Swaps in a nanobody against an Hpt domain

The target is an Hpt domain-containing protein from Desulfobacterales.

Target sequence: MPMNLSNMAEKLGLDVKECEEILNLFIDTTVSDLDTLGRGIQDEDASLVVQSSHSIKGASANLGFQEISSAARGIEMKARQGILAGAREAADVIRHQLESLKEVRNP

Starting nanobody, numbered sequentially along the chain: QVQLQESGGGLVQAGGSLRLSCVASGRTISTDIMVWFRQAPGKERKFVAAIANGGTNYAESVKGRFTISRDNAKNTVHLQMNSLKPEDTAVYYCHSIRLGGSDHYWGKGTQVTVSS

Structure prediction before any mutation:
């Protein structure tokens, strides 16, 4: 279910302006983490995939973005075993979810 | 539950520097979005700086003068404050952003006083 910024702020204990700053930072750093993750897949670097997916998982979980966190956790768990199959598809899910979050910012 | 303890405040002359620390216990904060806020007497709290794993954000009034950083080995966030101005005088609070996070988990803060 999509959230509006006011509802998100209430759930995080922030005012709306503070929440917008946090959401902006989350989006920007998750895009950066996804780019790093994609590089890790391309280079067959499981450690880089672990690090980037771990970061996405933690930040998204704390903000209550369960779909993003679940996808990132799946990537991380497989990557720790050296398995990168399916990681690109899961990263695409995360990227799609970020587009929805951009709409929360600018309804 | 996370417990945050701020330190490093004090009295400093305008133009000087201070380094604040926020040590976390109760959970690892390496993937948290961590924030410094400040509150001057009689005023609303203000956002100062935030750090996520791959990025930072700053209030315009401190950009270029303050640097937020994280030391994951020590479960600690820092705020390096340079070129301090009297307007920076406030109690500085560290906070971990999380779902269900009300005001209950704010630390006591650390006082920064900048004299001219």

Every structure and binding outcome here is a computed prediction, with nothing measured.

Round 1 is R98S/G100A, in CDR3. R98 grazes target K11, L12 and N62, and G100 forms a backbone hydrogen bond with K11. Modeling suggests that the binder loses affinity, so the starting design remains the current lead. S98 only brushes N62, A100 has no steady contact, and binder I97 leaves target L14. The loop may need glycine's flexibility, arginine's reach, or both.

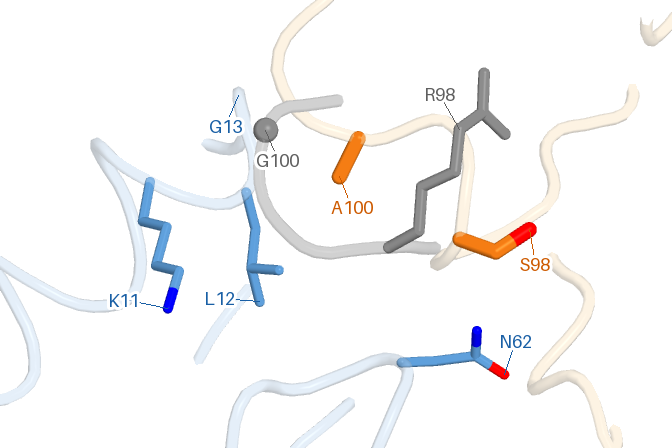
R98S/G100A near target K11, L12 and N62, with old side chains gray, new ones orange and target residues blue. Throughout, dashed lines are the polar contacts of just the one model drawn; some don't hold up in repeat predictions, and the text doesn't count them.

Round 2 is D32K/R98Y. D32, in CDR1, hydrogen-bonds to target N62, which R98 also skims. The pair is predicted to reduce affinity sharply and is dropped. No reliable pose emerges, so the cause is uncertain, though lysine cannot accept a hydrogen bond as aspartate can.

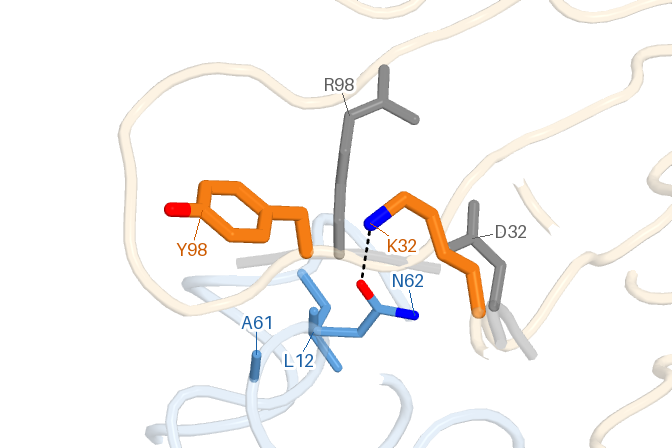
D32K/R98Y near target L12, A61 and N62.

Round 3 is A52V/L99F. A52, in CDR2, rests against target L25 and T29, while L99 meets K11 and G64 and bonds to the N62 backbone. The modeled variant looks like neither a better nor a worse binder, and the lead stays. Both positions keep their contacts and F99 adds target L63, suggesting room for larger hydrophobic groups without a net benefit.

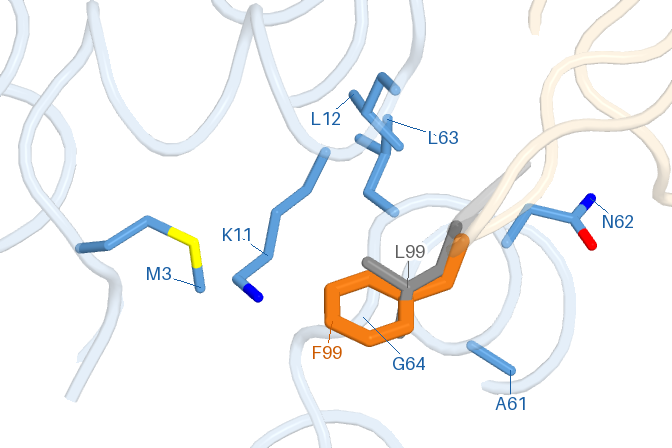
L99F near target K11, N62, L63 and G64.

Round 4 is G100L/G101T. G100 holds the backbone bond to target K11, and G101 lies lightly against K11, L12 and G13. Modeling suggests a large loss of affinity, and both swaps are discarded. The complex cannot be placed with confidence; the loop may need backbone angles that only glycine adopts easily.

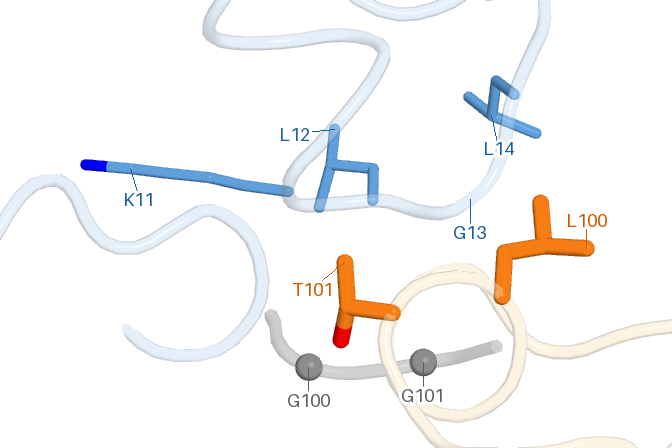
G100L/G101T laid onto the earlier pose, near target K11, L12 and G13.

Round 5 is N57R, in CDR2, where asparagine hydrogen-bonds to target E21. The swap is predicted to enhance affinity, and this variant becomes the current lead. R57 forms a salt bridge with E21 and lies along target E21, N24 and L25. Arginine probably suits this helix twice over, pairing with the acid while its long stem covers nearby surface.

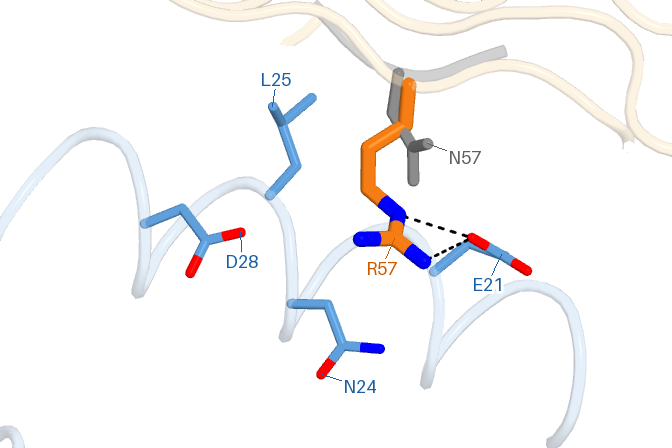
N57R near target E21, N24 and L25.

Round 6 is I33T/R57D. I33, in CDR1, nestles against target I22 and L63, and R57 bridges to E21. The modeled variant looks like a far worse binder and is set aside. There is no dependable pose to inspect, but aspartate would plausibly repel E21, and threonine offers less hydrophobic surface.

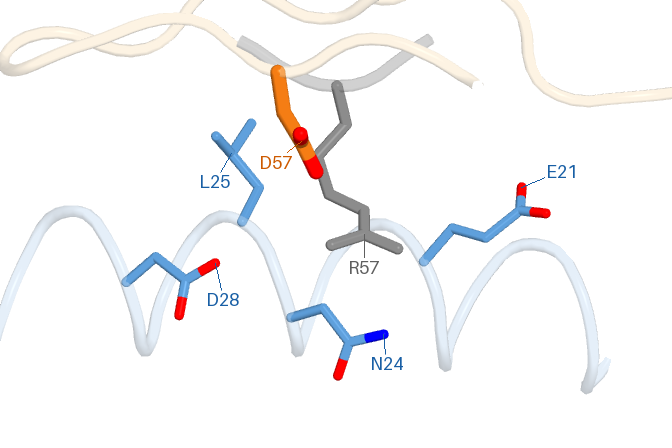
R57D near target E21, N24, L25 and D28.

Round 7 is I33T/G101L. I33 touches target I22 and L63, whereas G101 now has no consistent partner. Modeling suggests that the binder loses affinity, leaving the lead unchanged. T33 keeps I22 but loses L63, and L101 finds nothing to hold. Binder R98 also slips off target N62. Thinner hydrophobic packing may contribute.

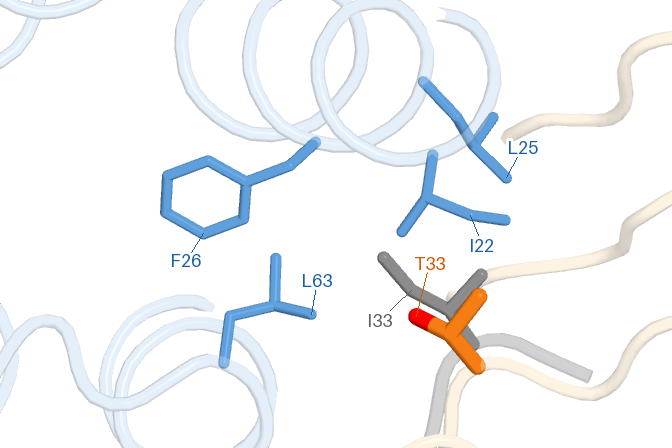
I33T near target I22, F26 and L63.

Round 8 is T31S, at a CDR1 threonine that sits against target G58. The swap is predicted to reduce affinity and is not kept. S31 gives up that contact and makes a backbone hydrogen bond to target N62. Threonine's methyl group may help fill the space beside the glycine.

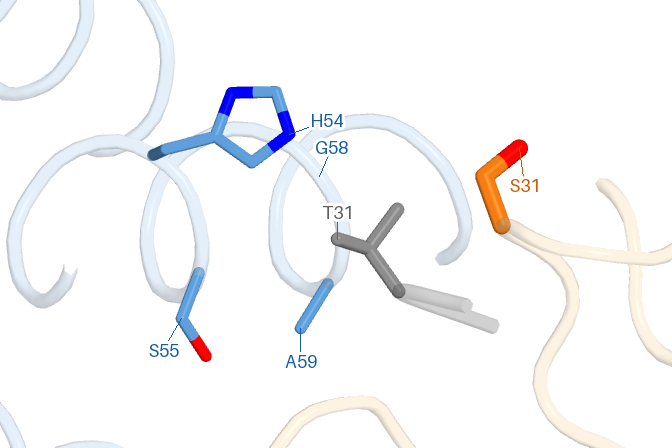
T31S near target H54, S55 and G58.

Round 9 is I33T alone, again replacing the isoleucine against target I22 and L63. The modeled variant looks like a much worse binder, so I33 stays. T33 retains only I22, while binder T31, D32 and I97 lose their contacts with target G58, N62 and I22, respectively. A smaller, polar residue seems to loosen the surrounding interface. Why the loss is milder alongside G101L is unclear.

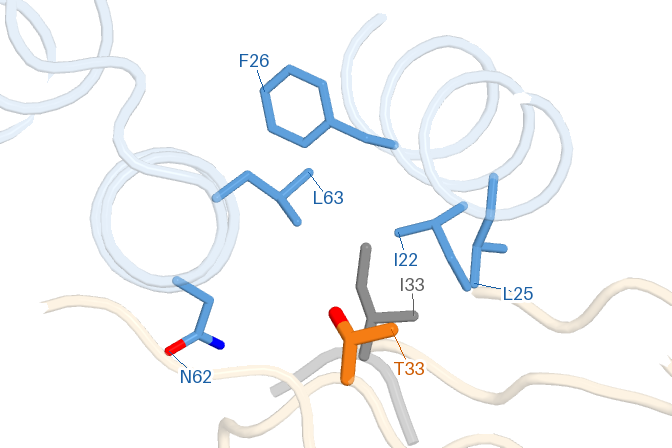
I33T near target I22, N62 and L63.

Round 10 is A52M/L99D. A52 touches target L25 and T29; L99 leans on K11 and bonds to the N62 backbone. Modeling suggests that the binder gains affinity, and both swaps enter the lead. M52 reaches target L25, F26 and A59, and D99 keeps a backbone bond to N62. Binder I33 shifts from target I22 toward N62, and binder V35 takes up I22. Fuller hydrophobic packing at 52 is a plausible reason, but neither swap is tested alone.

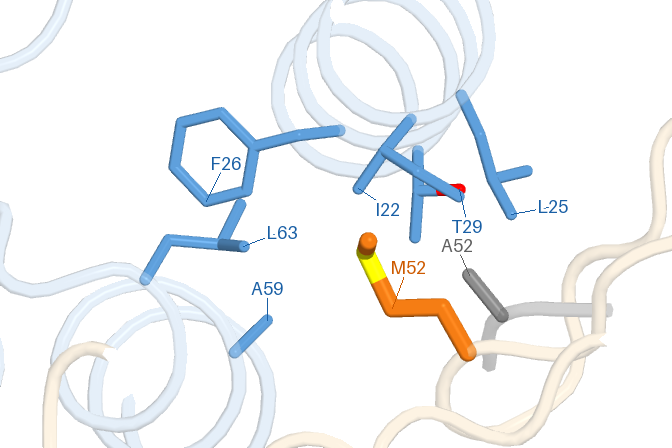
A52M near target L25, F26, T29 and A59.

Round 11 applies I33T/R57D to this lead, where I33 contacts target N62 and L63 and R57 pairs with E21. The pair is predicted to reduce affinity greatly and is rejected. T33 merely grazes N62 and D57 has no steady partner, consistent with lost packing and an acid facing an acid.

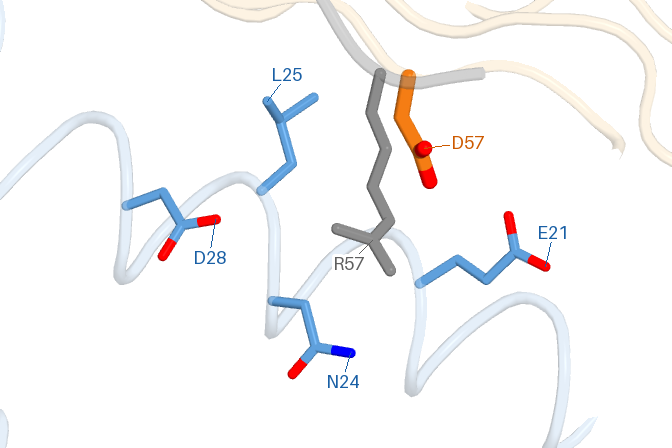
R57D near target E21, N24 and L25.

Round 12 is T56V, at a CDR2 residue that only skims target L25. The modeled variant looks about as good a binder as the current lead, which is retained. V56 skims L25 too, so exchanging a hydroxyl for a methyl probably matters little at this edge.

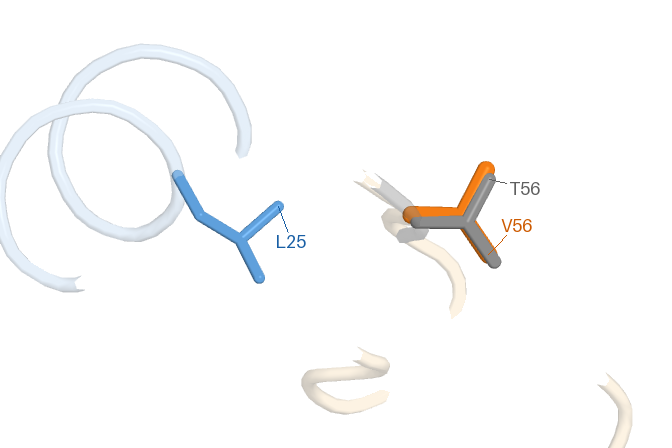
T56V beside target L25.

Round 13 is V35W, at a CDR1 valine touching target I22. Modeling suggests that the binder retains its affinity, and the lead stays. W35 covers target L14 as well as I22, but framework residues F37 and R45 lose their packing and salt bridge with target E18. The gains and losses may cancel.

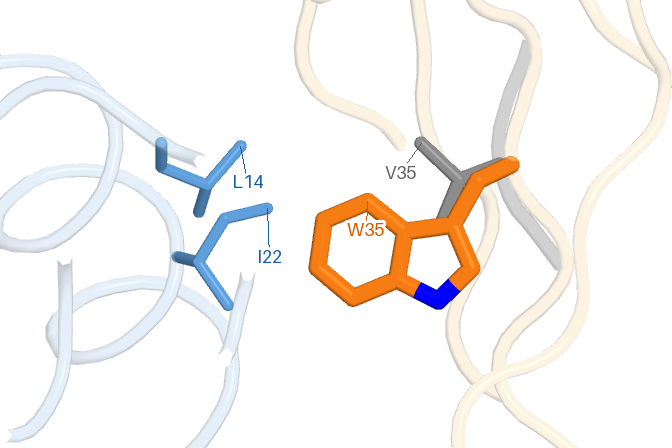
V35W near target L14 and I22, with the old binder laid onto the new pose.

Round 14 is T56D/R57A. T56 brushes target L25, while R57 spans E21, N24 and L25. The pair is predicted to reduce affinity steeply and is dropped. D56 still brushes L25, A57 touches only L25, and binder N53 loses its hydrogen bonds to target S55. Removing the salt bridge and adding an acid near an acidic helix could both hurt.

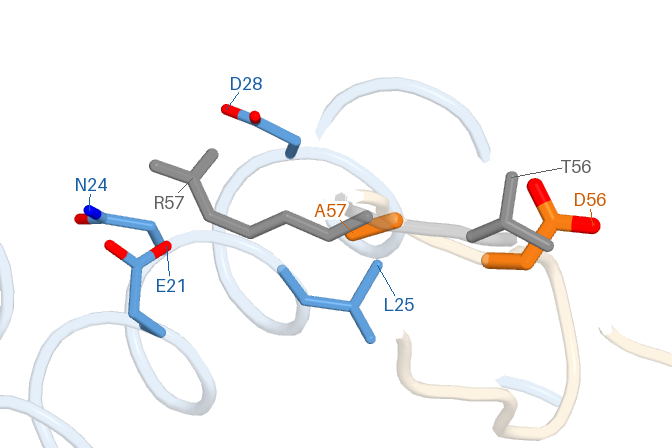
T56D/R57A near target E21, N24, L25 and D28.

Round 15 is M52I/H104Q. M52 lies against target L25, F26 and A59, and H104, in CDR3, against L12. The modeled variant looks like a better binder and becomes the current lead. I52 keeps L25 and F26, while Q104 still touches L12 and adds a hydrogen bond to its backbone. That bond or isoleucine's more rigid shape may help; their effects cannot be separated.

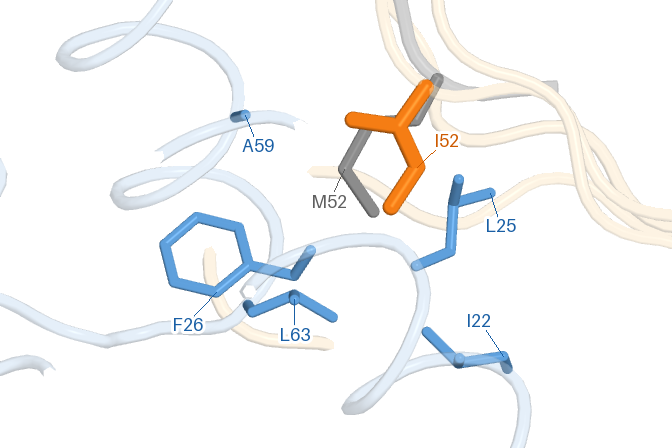
M52I near target L25, F26 and A59.

Round 16 is G55A/R57K. Binder G55 grazes target L25 and T29, and R57 covers E21, N24 and L25. Modeling suggests that the binder loses affinity, so neither swap is kept. A55 makes the same light contacts, and K57 keeps the E21 salt bridge but misses N24. Binder D99, G101 and Q104 also lose hydrogen bonds. Charge alone may not replace arginine, though G55A could share the cost.

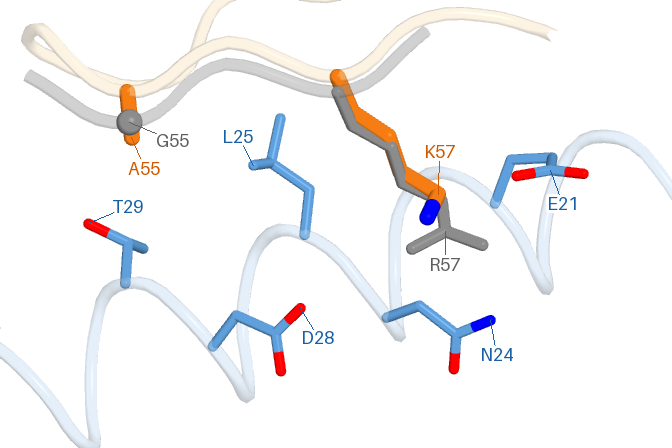
G55A/R57K near target E21, N24, L25 and T29.

Round 17 is R57N, returning asparagine to the position that bridges to target E21. The swap is predicted to reduce affinity, and R57 stays. N57 hydrogen-bonds to E21 and touches target L25, but lacks the salt bridge and the N24 contact. This mirrors round 5, supporting a role for both charge and reach.

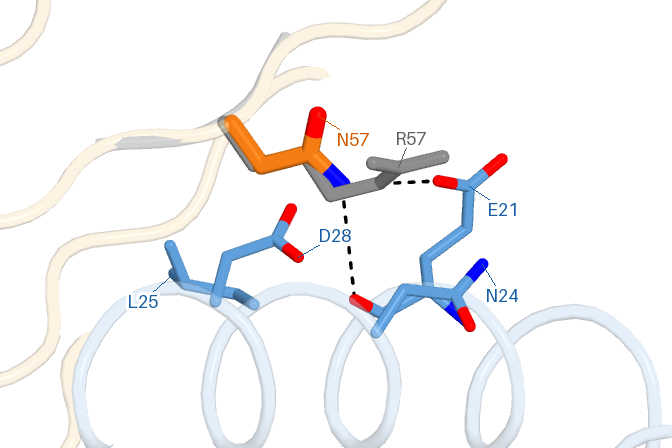
R57N near target E21, N24 and L25.

Round 18 is I52V/R98H. I52 contacts target L25 and F26, and R98 rests on N62. The modeled variant looks like a worse binder and is discarded. V52 no longer reaches F26; H98 hydrogen-bonds to N62, but binder G101 loses its backbone bond there. Either reduced packing or a shifted loop could account for this.

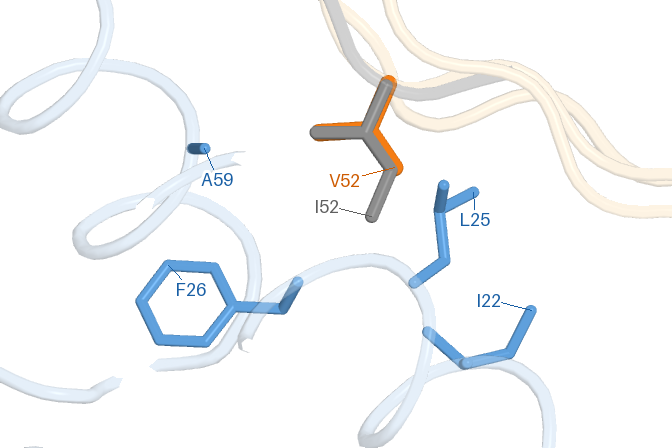
I52V near target L25 and F26.

Round 19 is T56L/R57L. T56 sits at the edge of target L25, and R57 pairs with E21 while covering N24 and L25. Modeling suggests a large loss of affinity, so the lead stands. L56 adds no contact, L57 touches only E21, and the salt bridge from binder R45 to target E18 disappears. Hydrophobic bulk seems a poor substitute for charge pairing here.

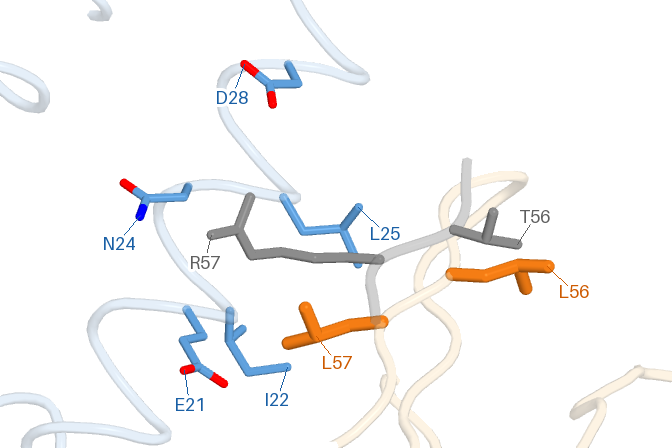
T56L/R57L near target E21, N24 and L25.

The best design is the lead from round 15, carrying A52I/N57R/L99D/H104Q. It is predicted to bind far better than the start, with a confidently modeled interface.

Final sequence: QVQLQESGGGLVQAGGSLRLSCVASGRTISTDIMVWFRQAPGKERKFVAAIINGGTRYAESVKGRFTISRDNAKNTVHLQMNSLKPEDTAVYYCHSIRDGGSDQYWGKGTQVTVSS

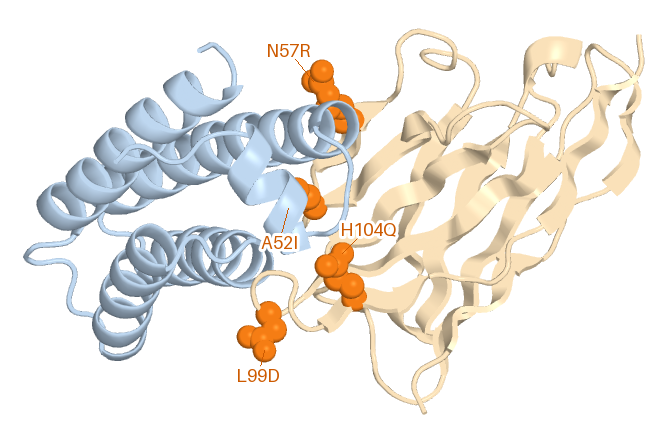
The final complex, target pale blue and binder pale orange, with side chains that differ from the start as orange spheres.

The predictions favor arginine at binder position 57, pairing with target E21 and lying along N24 and L25. They also favor hydrophobic packing from I33 against target L63 and T31 rather than serine. Isoleucine at 52, against target L25 and F26, and glutamine at 104, bonded to the L12 backbone, are favored together. Position 99 accepts aspartate or phenylalanine in the pairs tried, perhaps because its bond to target N62 uses the backbone.

In the final model, target N62 also gathers backbone bonds from binder T31, G100 and G101 and packs against R98. Binder N53 holds target S55, while framework F37, R45, F47 and W106 cover target L14, E18 and E21. Valine at 56 and tryptophan at 35 bring no predicted gain. The models argue against shortening or removing the charge at 57 and against threonine at 33. Less certainly, since those swaps always come paired, they argue against replacing R98 or the glycines at 100 and 101.